Biochemist: The target is Immunity protein 26, with this sequence: MIDPADIRIGNYVWYYDYNMIEQAFQVEGIYNGYLYNTSLPQSKITLQKANPCILDLDLLRSFGFLAGDPAYQEDPDMYSLKYNRISSVHVKYSNHIFQPHTDSPIGLVPYGLPLVHVHQLQNWYHALTRDELEALY

The starting minibinder is: SIVISALLFLRQLRRPGPGILPAFRDSYRELVRRHPEETRAVIERWRERRGDDPYARLVVDELARMLEEA

Co-folded model of the target and the binder:
Amino acid sequence: MIDPADIRIGNYVWYYDYNMIEQAFQVEGIYNGYLYNTSLPQSKITLQKANPCILDLDLLRSFGFLAGDPAYQEDPDMYSLKYNRISSVHVKYSNHIFQPHTDSPIGLVPYGLPLVHVHQLQNWYHALTRDELEALY
Amino acid sequence: SIVISALLFLRQLRRPGPGILPAFRDSYRELVRRHPEETRAVIERWRERRGDDPYARLVVDELARMLEEA
């Protein structure tokens, strides 16, 4: 069940269509218990029918995160995304947990709560950078 | 976005169970018709980067068929 306080415009959720196929839904509007996207064949869904997208490595990578970059510590589990010339955000994936990390004088350290859903990743990124994640490819 | 939809389908396709390809075709046909350039981009990228994954190949093949029908 999605907490309506946690959903923003731009967030990805999914719903079951009439064939029980999982359909992605990117939120373009929120009004009176409905989520809207006029670019989709199903242009509106009730919030009750919306499901959070469980984050996995394929989804993380689709937003441009890359692991094992020597510039960001040679940790093969640390995924990073550059958002301007000099700054990156970081998420470590281990034991099925996506844990944000931040720079510190002693290196990258855990910061904040684990990310479970795509919309949490999106909202975390926006809070840190003022930008929106872009799904690639 | 077509890429997020494709990743959700890939995840659903990997689950044990009956084949869902006809249902996928029916469910995604209009979405593909509305977003042909994005669909084409996913097909090209996944053939390049996911060519060794038989499930990704199935998703790509279905998207390509839907583009031809559009």
């Amino acid at each position: 069940m999605i907490d309506p306080a946690d959903i923003r415009i731009g967030n990805y959720v999914w719903y079951y269509d009439y064939n029980m196929i999982e359909q992605a839904f990117q939120v373009e509007g929120i009004y009176n218990g409905y989520l809207y996207n006029t670019s989709l064949p199903q242009s509106k869904i009730t919030l009750q029918k919306a499901n959070p997208c469980i984050l996995d490595l394929d989804l993380l990578r689709s937003f441009g995160f890359l692991a094992g970059d020597p510039a960001y510590q040679e940790d093969p589990d640390m995924y990073s995304l550059k958002y301007n010339r000099i700054s990156s955000v970081h998420v470590k994936y281990s034991n099925h947990i996506f844990q944000p990390h931040t720079d510190s004088p002693i290196g990258l350290v855990p910061y904040g709560l684990p990310l479970v859903h795509v919309h949490q990743l999106q909202n975390w990124y926006h809070a840190l950078t003022r930008d929106e994640l872009e799904a690639l490819y | 976005s077509i890429v997020i939809s494709a990743l959700l389908f890939l995840r659903q396709l990997r689950r044990p169970g009956p084949g869902i390809l006809p249902a996928f075709r029916d469910s995604y046909r209009e979405l593909v018709r509305r977003h042909p350039e994005e669909t084409r981009a996913v097909i090209e990228r996944w053939r390049e980067r996911r060519g060794d994954d038989p499930y990704a190949r199935l998703v790509v093949d279905e998207l390509a068929r839907m583009l031809e029908e559009a």

Structural biologist: Nothing here is measured in a lab; the structures and the effects of mutations are all computed predictions.

Biochemist: The first round changes binder Phe24 to Tyr and Ala41 to Arg. Phe24 grazes target Ile21, and Ala41 has no stable contact. Is this variant predicted to bind more strongly?

Structural biologist: No, it appears to bind far more weakly, with no reliable placement on the target. Such sparse original contacts don't explain the drop. The starting design remains our template.

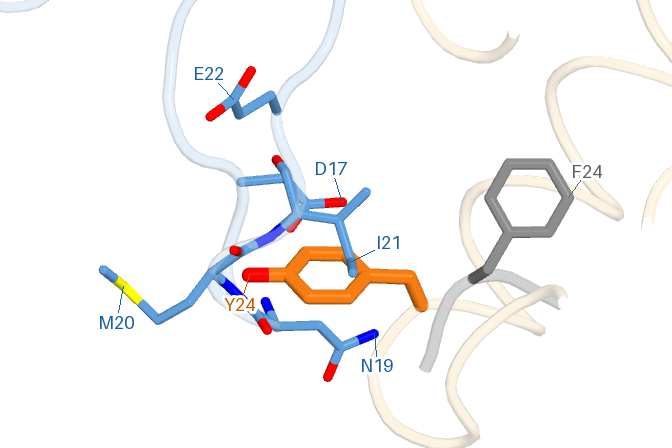
Phe24 to Tyr near target Ile21, with the old side chain gray, the new one orange and target residues blue. Dashes in these pictures mark polar contacts in a single prediction; only those that persist from model to model count as bonds in the text.

Biochemist: Next come Tyr28 to Ser, Ala41 to Arg and Arg50 to Tyr. Tyr28 rests on target Ile21 and Gln23 and hydrogen-bonds to the Glu22 backbone; Arg50 forms a salt bridge with target Asp58. Do they hurt or help?

Structural biologist: They hurt predicted binding. Ser28 has no lasting contact, Arg41 brushes target Leu136, and Tyr50 hydrogen-bonds to Asp58. Giving up both ring packing and a charge pair may be the cost.

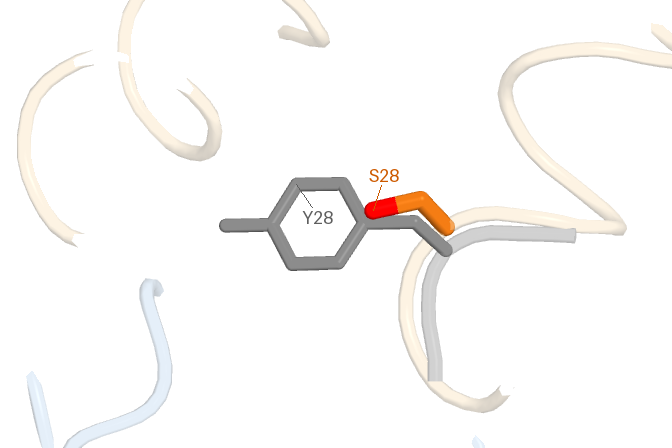
Tyr28 to Ser, with no target residue close enough to draw.

Biochemist: How would binding shift with Leu7 to Tyr, Phe24 to Tyr and Arg50 to Tyr? Leu7 lies against target Asp58 and Leu59.

Structural biologist: It would likely weaken sharply. No dependable pose emerges, so I can't assign the loss among the three.

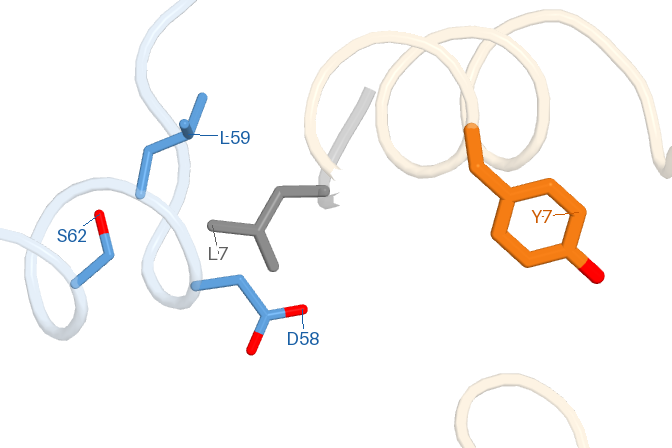
Leu7 to Tyr beside target Asp58, Leu59 and Ser62.

Biochemist: Would just Tyr28 to Ser and Arg50 to Tyr, replacing that same ring and salt bridge, bind better or worse than the template?

Structural biologist: Worse, by prediction. Ser28 again finds no partner, while Tyr50 leans on and hydrogen-bonds to target Asp58. Binder Ile4 and Leu8 also lose packing on target Ala24 and Trp14. The second round's decline evidently doesn't require Arg41.

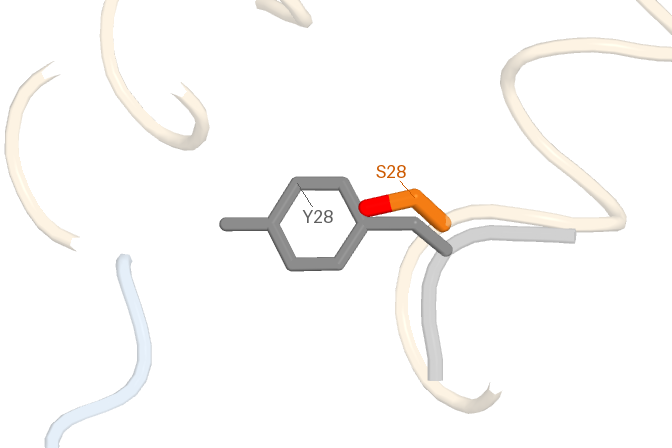
Tyr28 to Ser, with no target residue within drawing range.

Biochemist: Take Arg11 to Tyr and Asp26 to Glu. Arg11 pairs with target Asp56 and hydrogen-bonds to the Ile54 backbone; Asp26 hydrogen-bonds to target Tyr18 and Asn19. Is binding left intact?

Structural biologist: No, predicted binding is severely impaired, with no credible pose. Tyrosine cannot supply arginine's charge, and glutamate may overreach aspartate's partners; either could matter.

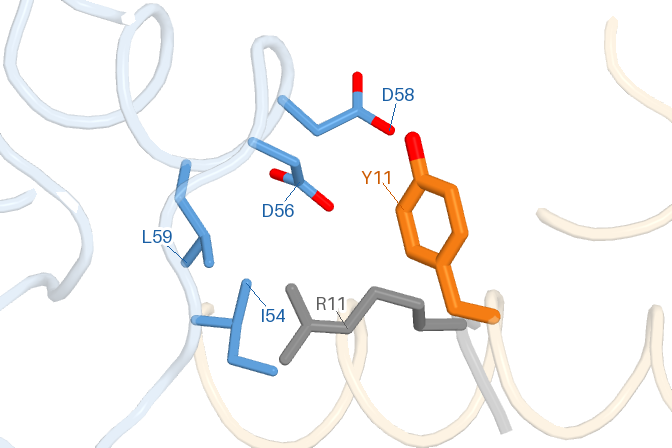
Arg11 to Tyr near target Ile54, Asp56, Asp58 and Leu59.

Biochemist: Are Ser5 to Met, Arg11 to His and Ala23 to Val predicted to strengthen binding? Ser5 skims target Ala24, Arg11 holds Asp56 and Ile54, and Ala23 touches target Ile21.

Structural biologist: No, binding appears far weaker, and the binder shifts. Met5 meets target Tyr12 and Ala24, Val23 meets Ile21 and Gln23, and His11 settles on Leu59 without arginine's polar bonds. I suspect the short, mostly neutral histidine gives up an anchor, though it isn't tested alone.

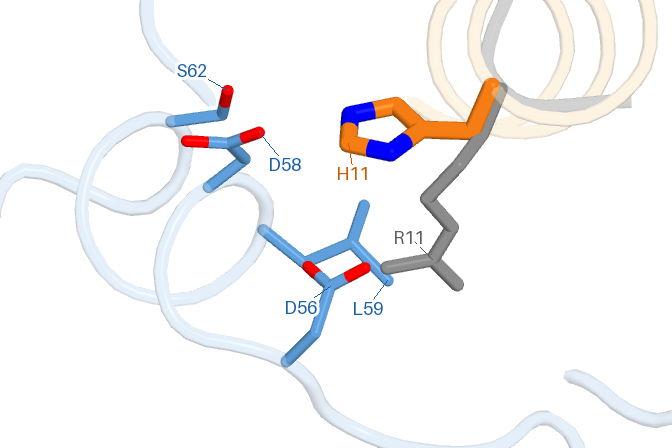
Arg11 to His near target Asp56, Asp58, Leu59 and Ser62.

Biochemist: Do Leu7 to Met, Ser27 to Asn and Arg45 to Phe hurt or help? Leu7 contacts target Asp58 and Leu59, Ser27 hydrogen-bonds to Asp17, Asn19 and Gln23 while touching Ile21, and Arg45 lies on Tyr137.

Structural biologist: They hurt predicted binding badly, leaving the placement uncertain. Asparagine may be too large for serine's polar niche, but three sites change together.

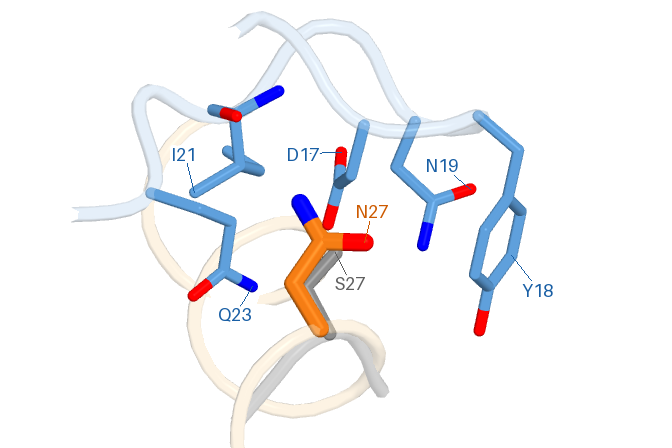
Ser27 to Asn among target Asp17, Asn19, Ile21 and Gln23.

Biochemist: How would binding shift with Ile2 to Val, Leu7 to Tyr, Tyr28 to Ser and Arg50 to Tyr? Ile2 has no regular partner; the others contact the target around Leu59, Ile21 and Asp58, respectively.

Structural biologist: It would probably strengthen, and this becomes the template. Tyr7 extends its packing to target Ser62, Ser28 hydrogen-bonds to Gln23, and Tyr50 holds Asp58. The last two mutations fare worse by themselves, so the changes at 2 and 7 make the difference. Val2 has no steady contact, suggesting Tyr7, although the third round shows that tyrosine there is no guarantee.

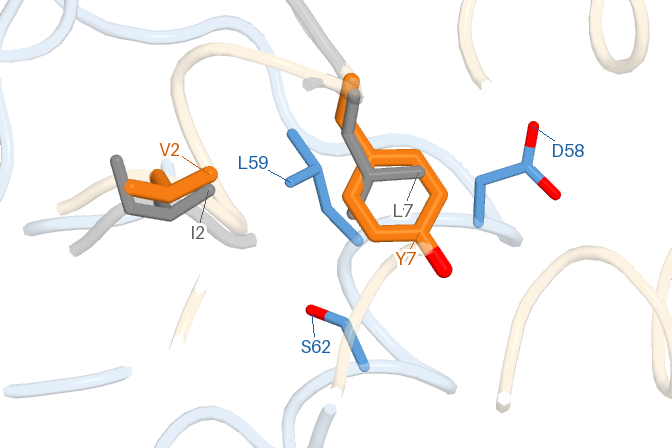
Leu7 to Tyr and Ile2 to Val, with target Asp58, Leu59 and Ser62.

Biochemist: Would Ser1 to Val and Ala41 to Arg bind better or worse than this template? Ser1 grazes target Tyr12 and Ala24, and Ala41 now touches Tyr137.

Structural biologist: Better, in the prediction, so both carry forward. Val1 nestles against target Ala24 and Leu40, which plausibly suit a nonpolar side chain. Arg41 only brushes Leu136, but binder Arg49 gains a salt bridge to target Asp58, so the credit is uncertain.

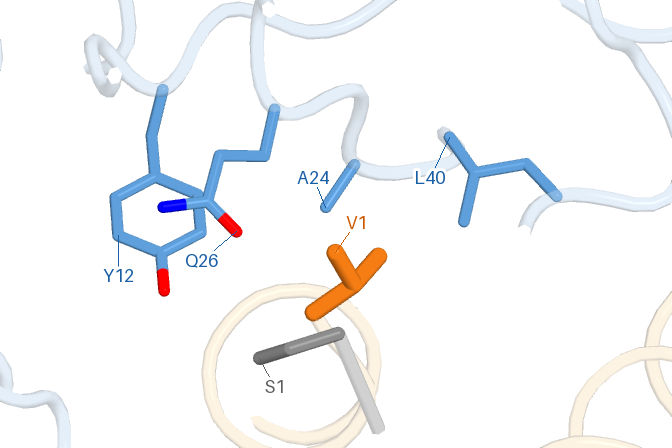
Ser1 to Val near target Tyr12, Ala24, Gln26 and Leu40.

Biochemist: Do Ile4 to Ala, Arg49 to Asn and Tyr50 to Met leave binding intact? Ile4 sits on target Tyr12, Ala24, Phe63 and Ala135. Arg49 pairs with Asp58 and lies along Arg61 and Tyr137, and Tyr50 hydrogen-bonds to Asp58.

Structural biologist: No, they greatly impair predicted binding, and no convincing pose remains. Alanine probably underfills the hydrophobic patch, while the other two remove the groups bonded to Asp58.

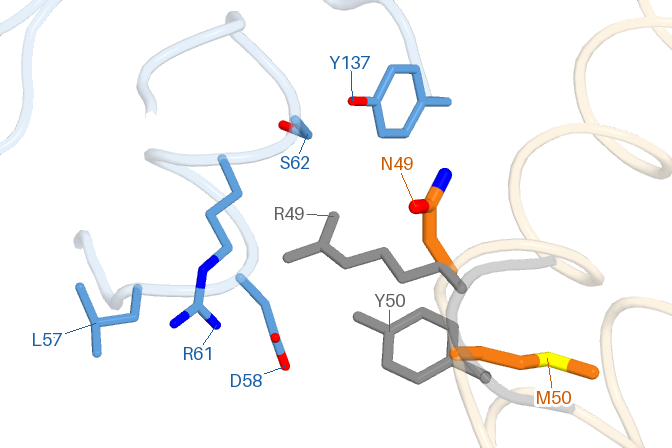
Arg49 to Asn and Tyr50 to Met near target Asp58, Arg61 and Tyr137.

Biochemist: Is a variant with Ser27 to Asn and Ser28 to Asp predicted to bind more strongly? Ser27 hydrogen-bonds to target Asp17 and Asn19, and Ser28 to Gln23.

Structural biologist: No, it appears far weaker, with no trustworthy placement. Asn27 again accompanies a large loss, hinting at limited room, but Asp28 also brings negative charge toward an acidic stretch of the target.

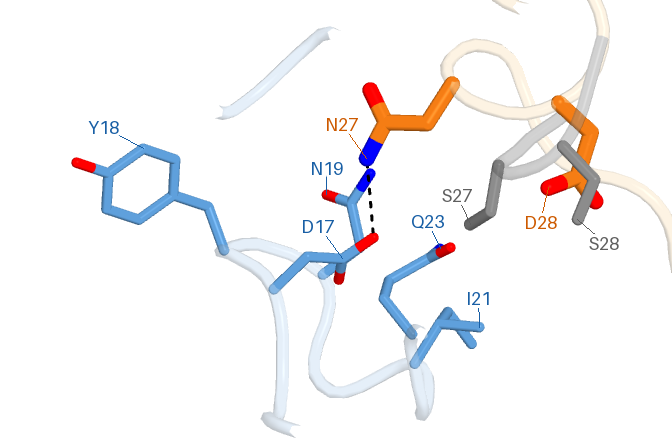
Ser27 to Asn and Ser28 to Asp near target Asp17, Asn19 and Gln23.

Biochemist: Do Val3 to Phe, Pro16 to Tyr and Phe24 to Tyr hurt or help? Val3 touches target Ala135 and Tyr137, Pro16 has no stable contact, and Phe24 rests on Ile21.

Structural biologist: They help predicted binding, and all three enter the template. Phe3 keeps valine's partners and adds target Tyr12, Ser62 and Phe63. Tyr16 makes no steady contact and Tyr24 just skims Ile21, so filling that aromatic patch is the likeliest explanation, though unproven. Tyr24, present in two earlier losses, is tolerated here.

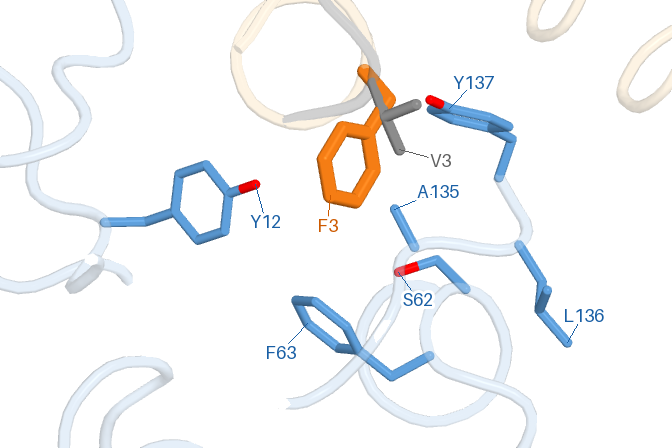
Val3 to Phe among target Tyr12, Ser62, Phe63, Ala135 and Tyr137.

Biochemist: How would binding shift with Tyr7 to Trp and Val42 to Ala? Tyr7 covers target Asp58, Leu59 and Ser62, and Val42 contacts Tyr137.

Structural biologist: It would likely weaken. Trp7 hydrogen-bonds to target Asp56, while binder Arg11 loses its bonds to Asp56 and Ile54. The bulkier ring may displace the arginine. Ala42 also scarcely reaches Tyr137.

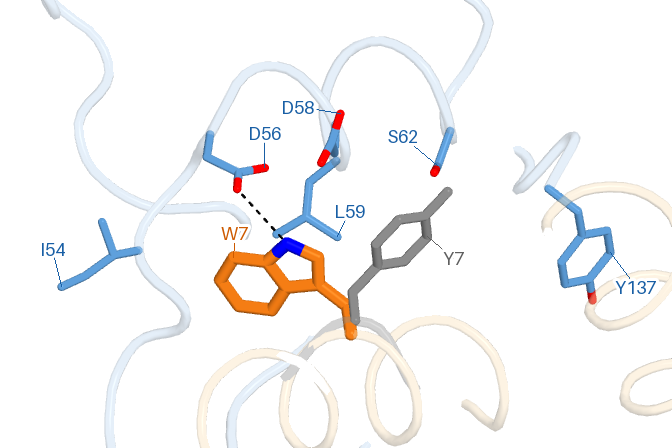
Tyr7 to Trp near target Ile54, Asp56, Asp58 and Leu59.

Biochemist: Would Tyr7 to Ile and Gln12 to Asn bind better or worse? Tyr7 has those same partners, and Gln12 lies against target Glu22, hydrogen-bonding to its backbone.

Structural biologist: Neither; the prediction is about the same, so the template stays. Ile7 retains target Asp58 and Leu59, and Asn12 still hydrogen-bonds to Glu22. Position 7 apparently doesn't need a ring in this setting.

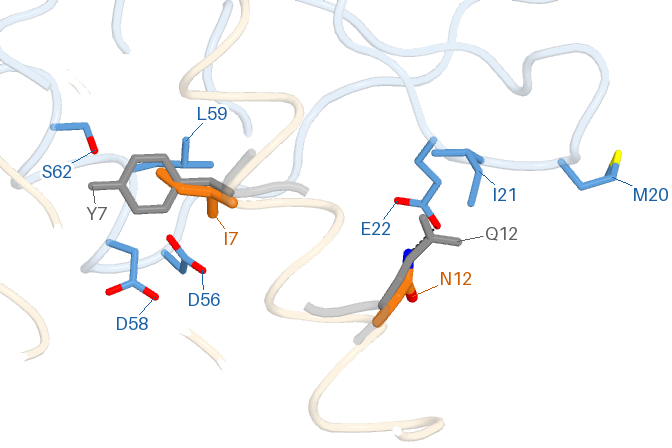
Tyr7 to Ile and Gln12 to Asn, with target Glu22, Asp58 and Leu59.

Biochemist: Do Leu8 to Arg, Gln12 to Val and Ser28 to Lys leave binding intact? Leu8 sits against target Trp14 and Glu22, Gln12 bonds to Glu22, and Ser28 to Gln23.

Structural biologist: No, predicted binding falls steeply. Arg8 stays on Trp14 and pairs with Glu22, and Lys28 hydrogen-bonds to Glu22 and Gln23. But Val12 cannot make glutamine's bond, and binder Ser5 loses its bonds to target Gln23 and Ala24. The new charges probably don't repay those losses and the cost of shedding water.

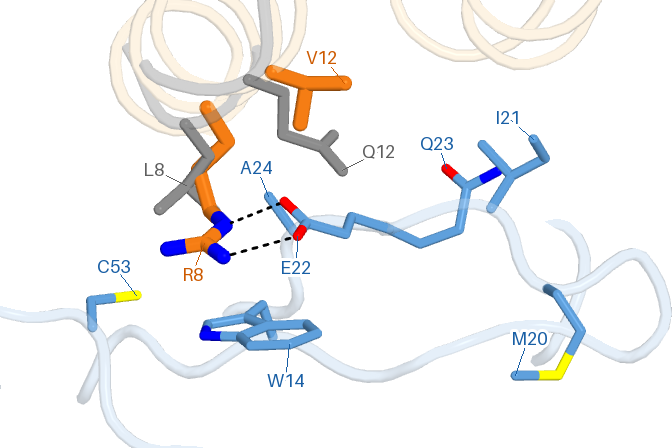
Leu8 to Arg and Gln12 to Val near target Trp14, Glu22 and Gln23.

Biochemist: Are Tyr7 to Gln and Arg45 to Lys predicted to strengthen binding? Tyr7 spans target Asp58, Leu59 and Ser62; Arg45 lies on Tyr137 and hydrogen-bonds to the Leu136 backbone.

Structural biologist: No, binding appears comparable, and neither is kept. Gln7 hydrogen-bonds to Asp58 and still touches Leu59, while Lys45 keeps Tyr137 without the backbone bond. The retained packing may be enough.

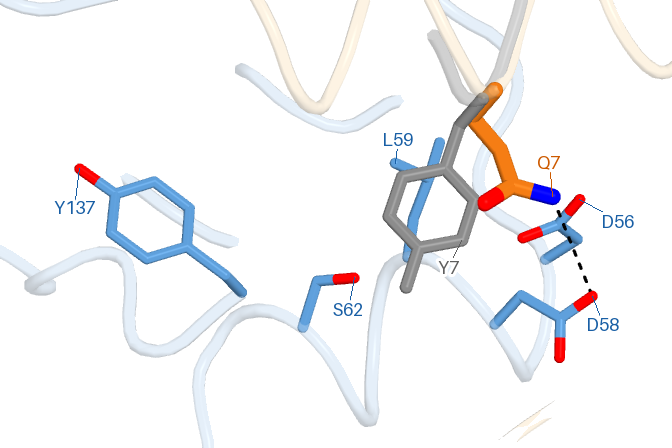
Tyr7 to Gln near target Asp58, Leu59 and Ser62.

Biochemist: Which design is best overall?

Structural biologist: The template from round twelve, with a confidently modelled interface and far better predicted binding than the start: VVFISAYLFLRQLRRYGPGILPAYRDSSRELVRRHPEETRRVIERWRERYGDDPYARLVVDELARMLEEA

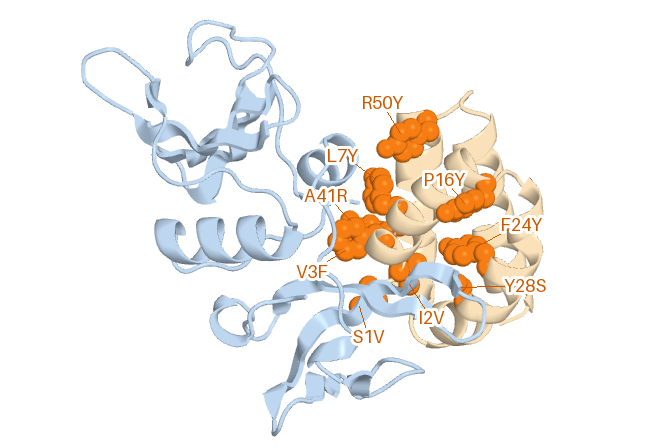
The final complex, with the target pale blue, the binder pale orange and side chains that differ from the start as orange spheres.

Biochemist: What does this target want from a binder?

Structural biologist: The predictions favor hydrophobic side chains early in the binder's first helix: Phe3 and Ile4 over the target's Tyr12, Ala24 and Phe63 patch, Leu8 on Trp14, and the terminal Val1 beside Leu40. Position 7 should cover target Leu59, with tyrosine, isoleucine and glutamine all accepted.

Around that core, they favor binder Arg11 for target Asp56 and Ile54, an amide at 12 for Glu22, Asp26 and a small Ser27 for the Asp17 to Asn19 stretch, and Ser5 and Ser28 for Gln23. From the third helix, Tyr50 hydrogen-bonds to target Asp58, while Val42 and a long basic side chain at 45 lie on Tyr137.

They argue against replacing or crowding Arg11, shrinking Ile4, enlarging Ser27, or putting charges at 8 and 28. Each warning rests on combined mutations, and substitutions found in losing variants can do well in different company.